The target was the very short patch repair endonuclease from Actinomycetota.

Target sequence: MRANRGRDTGPELQLRALLFEHGLRYRVSVRPISQLRRTADIVFPRARVAVFVDGCYWHGCPEHYRPSIKNSEFWATKIASNRLRDEDTNRALAAAGWTVVRCWEHEDPTVSAERVIDALDKSSS

Starting minibinder sequence: SLEELLEKLNKEIIKIGKEIVKEFDKNPEEYMMHKMFIEEIIDYAKYGEVELNDAKAVKKLYELNKDDYSKKLRKLFRKLIKTMEELVKNQ

Backbone model:
């Protein structure tokens, strides 16, 4: 199980490959806004599109959320805190004119790639 | 310089965090969630994203579980907490 949102995860690498094959170029693991201490997994600076590939357990995925463990209140609070942090990130980026695409790591990367491409097409107008 | 201090503290957090993960791997069924949390802290430190609330959460996890932790884990957690608190104080 991976809690690390960092770099070179299997699902993230598959998504990056599909975007690259589509002729897209991007930056990896950078802050969309330097003053906002949040690193996006994939960034398209000109289009102002930021992509996050979220781990299922820490971000409260409906399919993989598992209550009823030791210290359950602590872990539930931690997951809720992560969701609030994600929401704050989304709002801060949106307020700065960025489009945010969040993908679950369990999603089919071709579906995730289509969502990113759609966001890029819409931002070009 | 302040930038050099913050970099040093973040590197120390990563080092201590990795030692903790190694200890958790000795009992993976017991500590899977604990390991995942510390890996998140390591990642935050890697990108300069550790915040006050992260330090508070690590301290809370320690307080909830210290009686179950080995002597080595207790020492590592105390060192991690101290280092994180120093980092956030200077940020």
């Amino acid at each position: 199980m991976r809690a690390n949102r960092g770099r070179d995860t299997g699902p993230e690498l598959q998504l990056r490959a599909l975007l690259f094959e589509h002729g897209l170029r991007y930056r990896v693991s950078v802050r969309p806004i330097s003053q906002l201490r949040r690193t996006a997994d994939i960034v398209f600076p000109r289009a102002r599109v930021a992509v996050f590939v979220d781990g299922c357990y820490w971000h409260g995925c409906p399919e993989h959320y598992r209550p009823s463990i030791k210290n359950s209140e602590f872990w539930a609070t931690k997951i809720a805190s992560n969701r609030l942090r994600d929401e704050d990130t989304n709002r801060a980026l949106a307020a700065a004119g960025w489009t945010v695409v969040r993908c679950w790591e369990h999603e089919d990367p071709t579906v995730s790639a289509e969502r990113v491409i759609d966001a890029l097409d819409k931002s070009s107008s | 310089s302040l930038e050099e201090l913050l970099e040093k503290l973040n590197k120390e957090i990563i080092k201590i965090g990795k030692e903790i993960v190694k200890e958790f791997d000795k009992n993976p069924e017991e500590y899977m969630m604990h390991k995942m949390f510390i890996e998140e802290i390591i990642d935050y430190a890697k990108y300069g994203e550790v915040e006050l609330n992260d330090a508070k959460a690590v301290k809370k996890l320690y307080e909830l579980n210290k009686d179950d932790y080995s002597k080595k884990l207790r020492k590592l957690f105390r060192k991690l907490i101290k280092t994180m608190e120093e980092l956030v104080k200077n940020q």

All structures and outcomes described here were predicted by computation, and none was measured.

Trial 1 made the binder replacements Met36→Ile and Glu51→Trp, and computed binding held level with the parent sequence, meaning the best design so far. In the second helix, Ile36 kept methionine's contact with the target's Trp58 and exchanged Met1 and Ala3 for Tyr57. In the following loop, Trp51 lay against the target's Arg38, where glutamate had formed a salt bridge. Neither replacement was kept, since only an improvement changed the parent sequence.

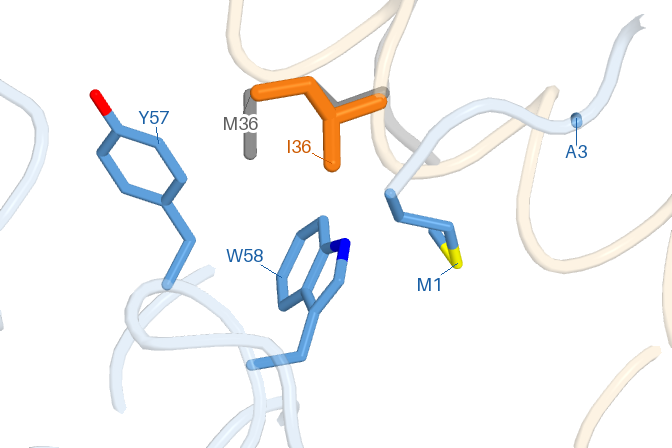
Met36→Ile beside the target's Met1, Ala3, Tyr57 and Trp58, with the old side chain gray, the new one orange and target residues blue. Each close-up shows one of several predicted models, with close polar atoms joined by dashes; the description keeps to bonds found in a majority of the models.

Trial 2 combined Glu40→Pro with Tyr47→Ala, and predicted affinity fell sharply. The variant could not be placed reliably on the target. In the parent sequence, Glu40 had formed a salt bridge with the target's Lys78 and a hydrogen bond to Asn82, while Tyr47 lay against Arg7 and Ser29. Proline can disrupt a helix and alanine lacks tyrosine's broad ring, so either could have been responsible.

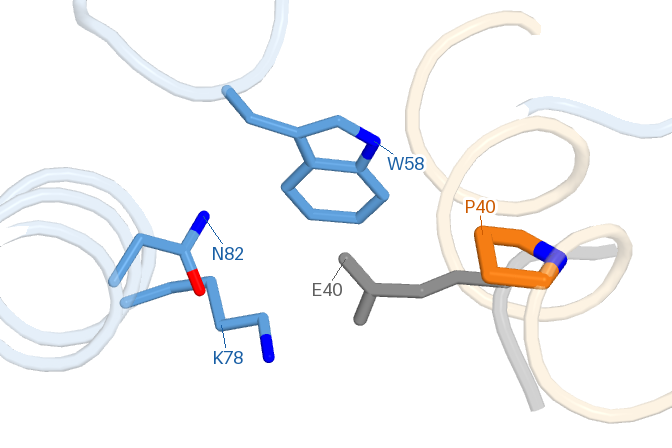
Glu40→Pro with the target's Trp58, Lys78 and Asn82.

In trial 3, Phe37→Ile and Glu40→Asp together ranked worse. Phe37 had rested against the target's Trp58, Trp75 and Lys78; isoleucine kept the tryptophans but touched Phe74 in place of Lys78. Asp40 made neither of glutamate's bonds, to Lys78 or Asn82. Aspartate has the same charge but is one carbon shorter, which suggested that reach mattered, although losing the aromatic ring may also have contributed.

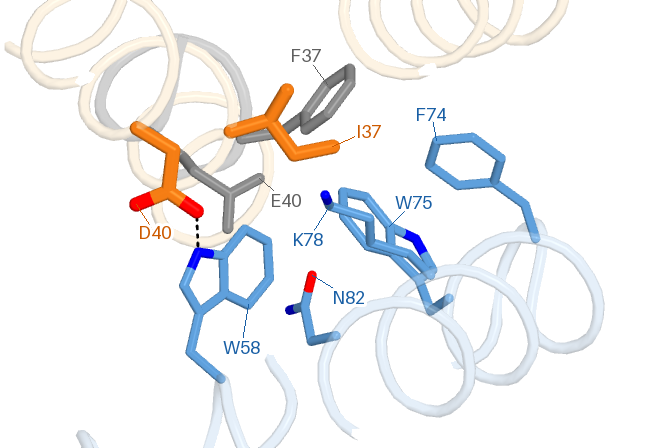
Phe37→Ile and Glu40→Asp among the target's Trp58, Phe74, Trp75, Lys78 and Asn82.

Trial 4 introduced Glu49→Ile and Asp54→Ser, with no real change in computed binding. The loop residue Ile49 stayed against the target's Arg37 and Arg38 and touched Thr39, but without glutamate's hydrogen bonds to it. Ser54, in the third helix, gave up a salt bridge with the target's Arg85. Those bonds may have been dispensable, or offset by new contacts from the binder's Glu30 and His34 around the target's Lys70 and Asn71.

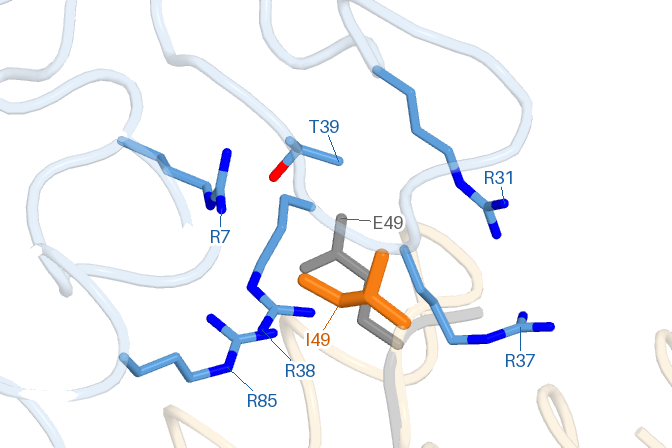
Glu49→Ile near the target's Arg37, Arg38 and Thr39.

With Met33→Phe and Leu64→Phe, trial 5 was disfavored by the calculation. Met33 had touched the target's Ile69 and Trp75, whereas phenylalanine touched only Trp75. Phe64 met the target's Phe74, just as leucine had. The larger, stiffer side chains found no new partners and perhaps fitted less well than the flexible ones they displaced.

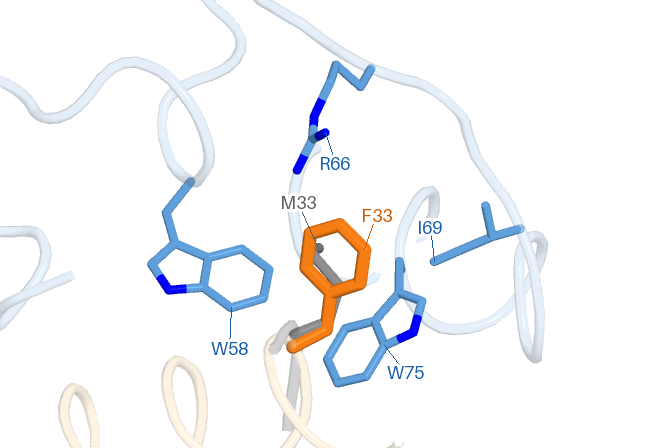
Met33→Phe beside the target's Trp58, Ile69 and Trp75.

Trial 6 paired Phe37→Glu with Leu61→Gln and scored below the parent sequence. Glu37 sat against the target's Trp58, Phe74 and Trp75 and lost contact with Lys78, while Gln61 retained leucine's neighbors, Phe74 and Trp75. Both replacements put polar groups against aromatic rings. The likely cost was taking those groups out of water without giving them bonding partners.

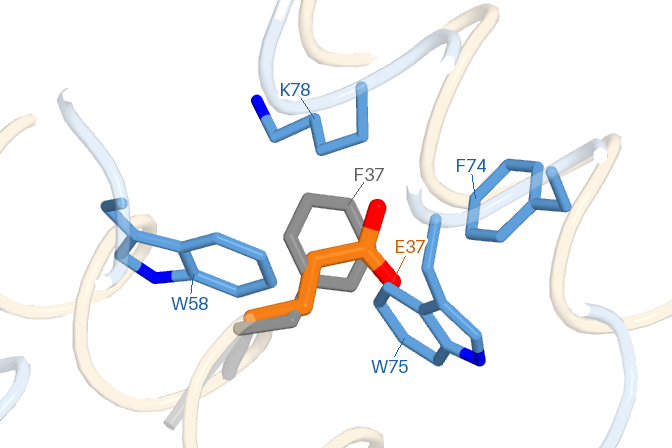
Phe37→Glu among the target's Trp58, Phe74, Trp75 and Lys78.

Met33→Gly and Lys60→Asn, in trial 7, left predicted affinity about where it was. Glycine lost methionine's contact with the target's Ile69 and only grazed Trp58 and Trp75, while Asn60 remained against Phe74. Because removing the side chain at position 33 was tolerated here, any harm from phenylalanine in trial 5 probably came from its shape more than from the lost Ile69 contact.

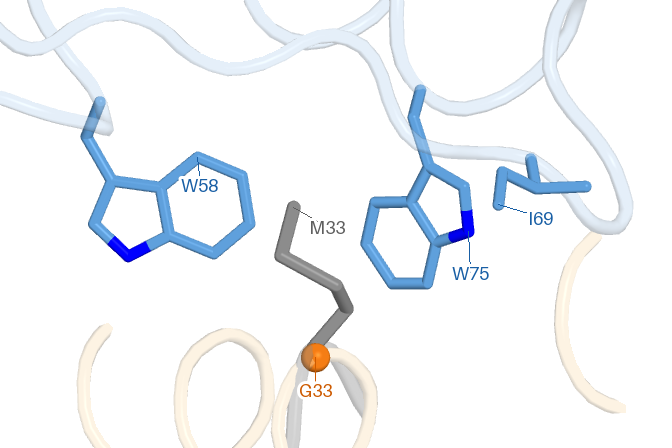
Met33→Gly near the target's Trp58, Ile69 and Trp75.

Trial 8 tested Glu39→Leu with Leu61→Gln, and the pair ranked alongside the parent sequence. Leu39 settled against the target's Ala3, which glutamate had only brushed. Gln61 kept contact with the target's Phe74 but not Trp75. This pointed to Phe37→Glu as the more damaging replacement in trial 6, unless Leu39 was masking a cost of glutamine.

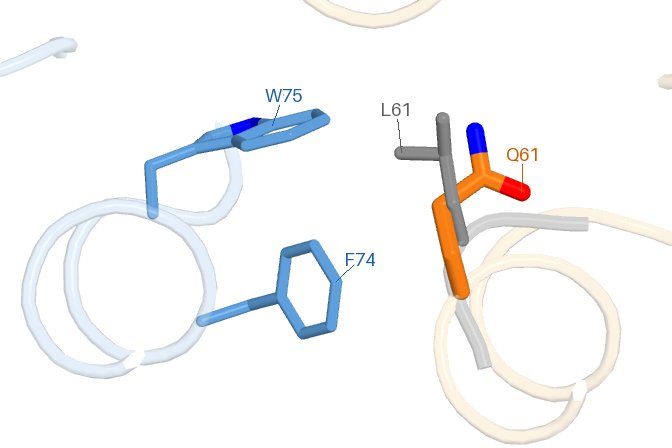
Leu61→Gln beside the target's Phe74 and Trp75.

In trial 9, Glu39→Lys and Val50→Ile were neither favored nor disfavored. Lys39 lost glutamate's faint contact with the target's Ala3 and found no lasting partner, so reversing the charge at this peripheral position seemed to matter little. In the loop, Ile50 formed a backbone hydrogen bond to the target's Arg37, which valine had only grazed, but no overall benefit followed.

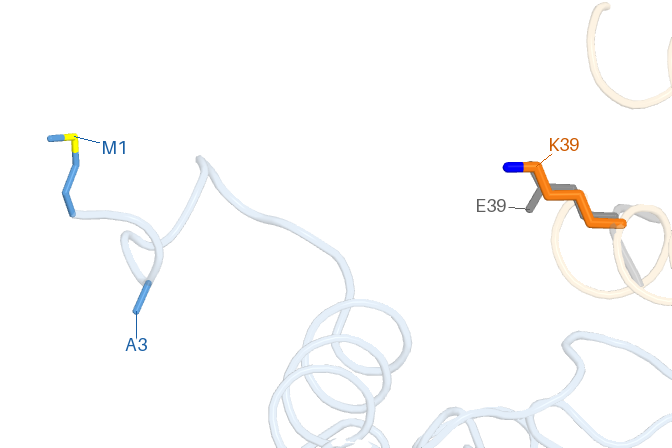
Glu39→Lys near the target's Met1 and Ala3.

Trial 10 made Glu51→Thr and Ala57→Lys, and computed binding was essentially unchanged. Thr51 lost the salt bridge with the target's Arg38, and Lys57, in the third helix, only skimmed the target's Phe74, as alanine had. The binder also shifted on the target, with its Glu40 losing the hydrogen bond to Asn82 and gaining a salt bridge with Arg85. That movement made the individual effects hard to read.

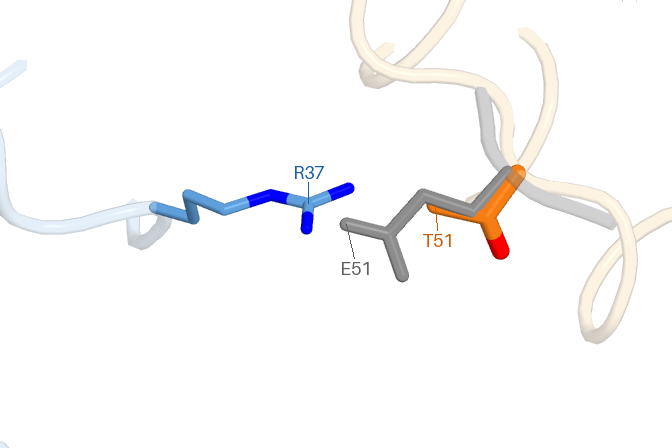
Glu51→Thr near the target's Arg37, with the old binder laid onto the new pose.

Trial 11 brought in His34→Gln and Ala57→Phe, and predicted affinity rose. Gln34 lay against the target's Trp75, as histidine had. Phe57 reached much farther than alanine, covering Phe74, Thr77, Lys78 and Ser81 along one face of a target helix, and the binder's Asn53 gained a hydrogen bond to Ser81. Filling that space with a nonpolar ring was the likelier source of the gain, though the replacements were not tested separately. Both entered the parent sequence.

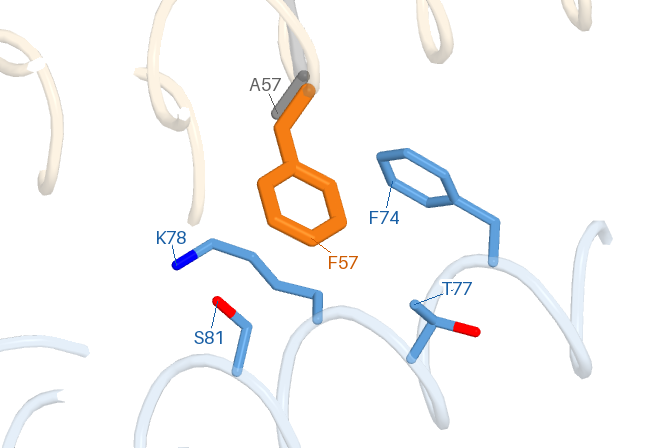
Ala57→Phe with the target's Phe74, Thr77, Lys78 and Ser81.

Computed binding went down with Glu49→Pro and Asp68→Glu in trial 12. In the updated parent sequence, Glu49 had formed salt bridges with the target's Arg5 and Arg85, hydrogen-bonded to Thr39 and lain against Arg37 and Arg38. Proline kept only the Arg37 contact, whereas Glu68 preserved aspartate's salt bridge with the target's Lys70. Since isoleucine had been tolerated at position 49, proline's short reach and constrained backbone probably mattered beyond the loss of charge. The pair was discarded.

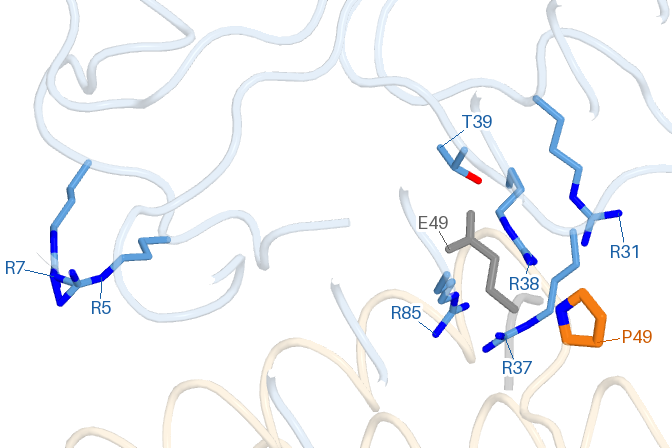
Glu49→Pro among the target's Arg5, Arg37, Arg38, Thr39 and Arg85.

Trial 13, Met32→Phe with Phe57→Met, scored on a par with the parent sequence and was not retained. Phe32 reached the target's Tyr57, where methionine had made no lasting contact. The binder's Met57 still covered the target's Phe74, Thr77 and Lys78, though not Ser81. A sizable nonpolar side chain might therefore have been enough at position 57 without a ring, although Phe32 could have offset a loss.

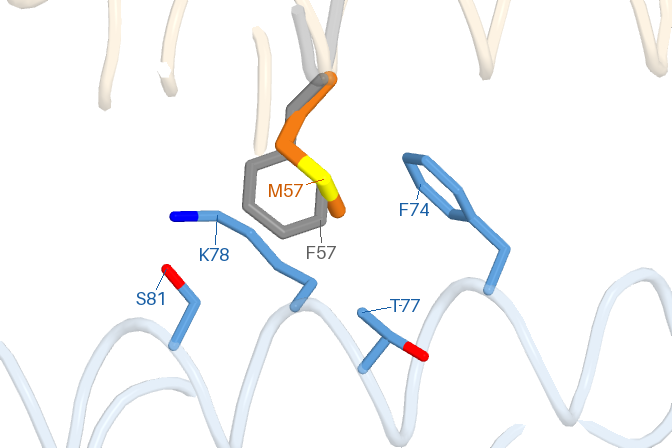
Phe57→Met with the target's Phe74, Thr77, Lys78 and Ser81.

Trial 14 combined Glu30→Asp with Tyr44→Arg and was favored by the calculation. Position 30 had no lasting target contact before or after. Tyr44 had lain against the target's Arg5 and Arg85; arginine kept the Arg85 contact but brought its positive charge close to both Lys78 and Arg85, which would normally be unfavorable. These contacts did not explain the gain.

Nearby, the binder's Glu49 gained a salt bridge with the target's Arg31 and Glu51 came against Arg85, while Asp54 lost its bridge to Arg85. The benefit may have come from this rearrangement. Both replacements were carried forward.

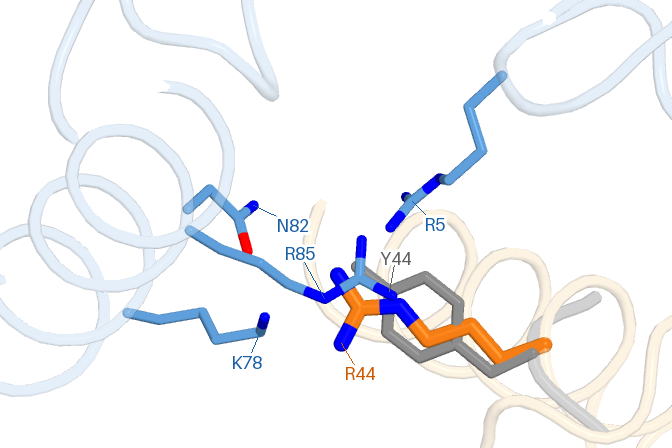
Tyr44→Arg near the target's Arg5, Lys78, Asn82 and Arg85.

Pro28→Ser and Met32→Arg made little difference to predicted affinity in trial 15. Both positions, early in the second helix, had lacked lasting target contacts. Ser28 now hydrogen-bonded to the target's Lys70, Arg32 lay against Tyr57, and the binder's Glu29 bonded to the backbone of Ile69 and Lys70. Losses elsewhere, including the bond from the binder's Glu40 to Asn82, may have cancelled these additions. The parent sequence stayed as it was.

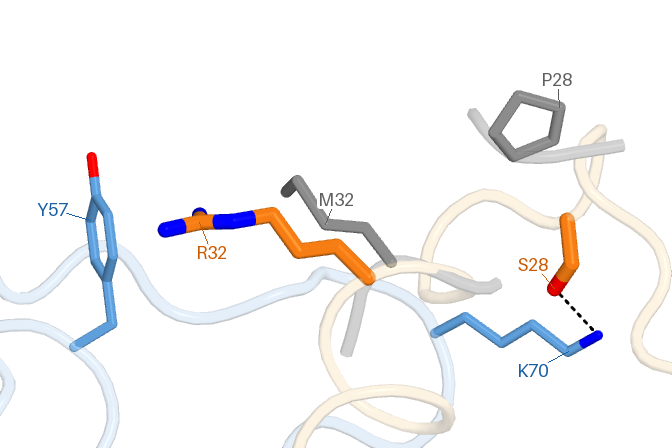
Met32→Arg and Pro28→Ser beside the target's Tyr57 and Lys70.

In trial 16, Glu40→Leu and Phe57→Tyr ranked worse than the parent sequence. Glu40 had hydrogen-bonded to the target's Trp58 and Asn82 and formed a salt bridge with Lys78; leucine kept only a nonpolar contact with Trp58. The binder's Tyr57 touched the same target residues as phenylalanine. The missing carboxylate was thus the more evident explanation, although a cost from tyrosine's hydroxyl could not be excluded.

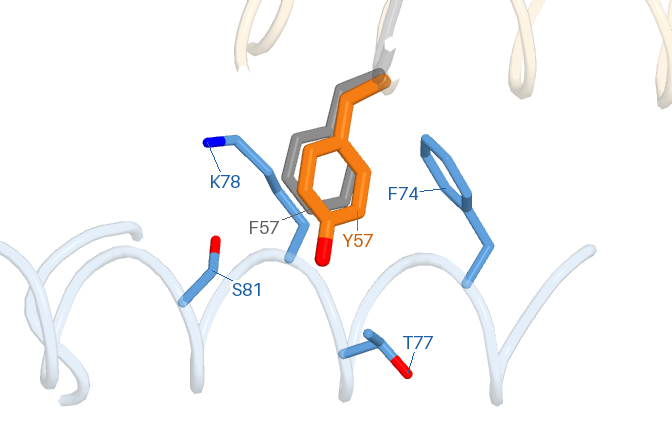
Phe57→Tyr with the target's Phe74, Thr77, Lys78 and Ser81.

Trial 17 joined Met36→Tyr to Glu40→Leu, and computed binding went down. Tyr36 preserved methionine's contacts with the target's Tyr57 and Trp58, while Leu40 again lacked glutamate's polar bonds. A decline with a different accompanying replacement strengthened the inference that position 40 needed its acidic group.

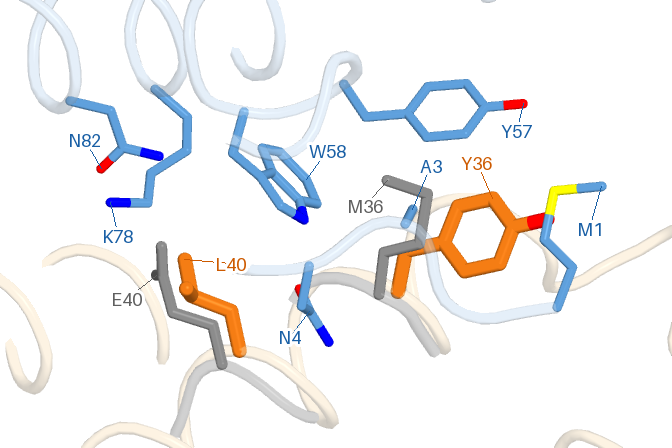
Glu40→Leu and Met36→Tyr among the target's Tyr57, Trp58, Lys78 and Asn82.

Glu39→Gln and Glu40→Val, in trial 18, scored below the parent sequence. Position 39 only brushed the target's N-terminal segment before and after. Val40 touched the target's Asn4 and Trp58 but could not bond to Lys78 or Asn82. Position 39 had tolerated larger chemical changes, so the loss of Glu40 was the probable cause.

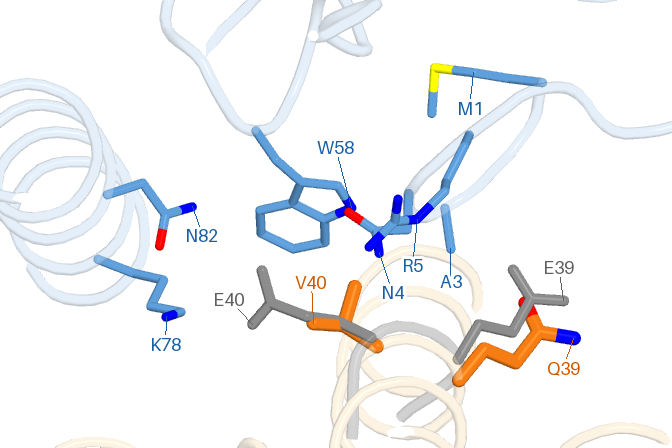
Glu40→Val and Glu39→Gln near the target's Ala3, Asn4, Trp58, Lys78 and Asn82.

Trial 19 made Met33→Phe and Phe37→Gln, and predicted affinity fell steeply. No dependable bound arrangement emerged. In the parent sequence, both binder residues had rested against the target's Trp58 and Trp75, from neighboring turns of the helix. Stiffening one side chain while making the other polar plausibly spoiled that shared fit, but their contributions could not be separated.

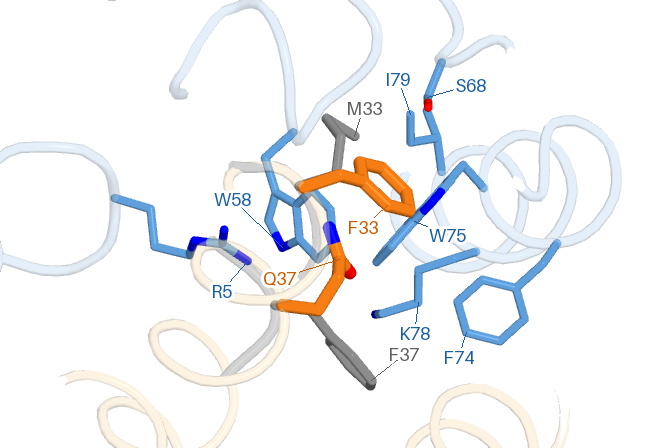
Met33→Phe and Phe37→Gln near the target's Trp58, Trp75 and Lys78, with the variant laid onto the earlier design's pose.

The best design overall came from trial 14 and carried Glu30→Asp, His34→Gln, Tyr44→Arg and Ala57→Phe. Its computed binding was far above that of the starting design, and its interface was predicted with confidence.

Final sequence: SLEELLEKLNKEIIKIGKEIVKEFDKNPEDYMMQKMFIEEIIDRAKYGEVELNDAKFVKKLYELNKDDYSKKLRKLFRKLIKTMEELVKNQ

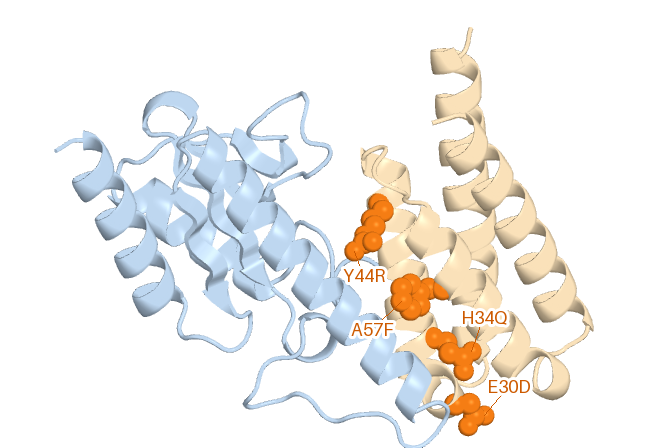
The whole final complex, with the target pale blue, the binder pale orange and side chains that differ from the start shown as orange spheres.

Against this target, the predictions favored nonpolar coverage of the aromatic surface formed by Trp58, Phe74 and Trp75. On the binder, that meant keeping phenylalanine at position 37 and placing a large nonpolar side chain, phenylalanine or possibly methionine, at position 57 along the target's Phe74 to Ser81. The binder's Met33, Met36, Leu61 and Leu64 completed this patch and appeared less strictly required.

The clearest polar preference was glutamate at binder position 40, long enough to reach the target's Lys78. Every variant that replaced it ranked worse, though each also carried another replacement. The binder's Tyr47 and the loop bearing Glu49 and Glu51 engaged the target's arginine-rich region, where individual acidic side chains seemed more replaceable. Arg44 belonged to a favored pair, but its role remained unexplained.

The calculations argued against proline at binder positions 40 and 49, shorter or nonpolar side chains at 40, polar ones at 37 and, more tentatively, phenylalanine at 33. Extra contacts from peripheral positions 28, 32 and 39 brought no net predicted gain.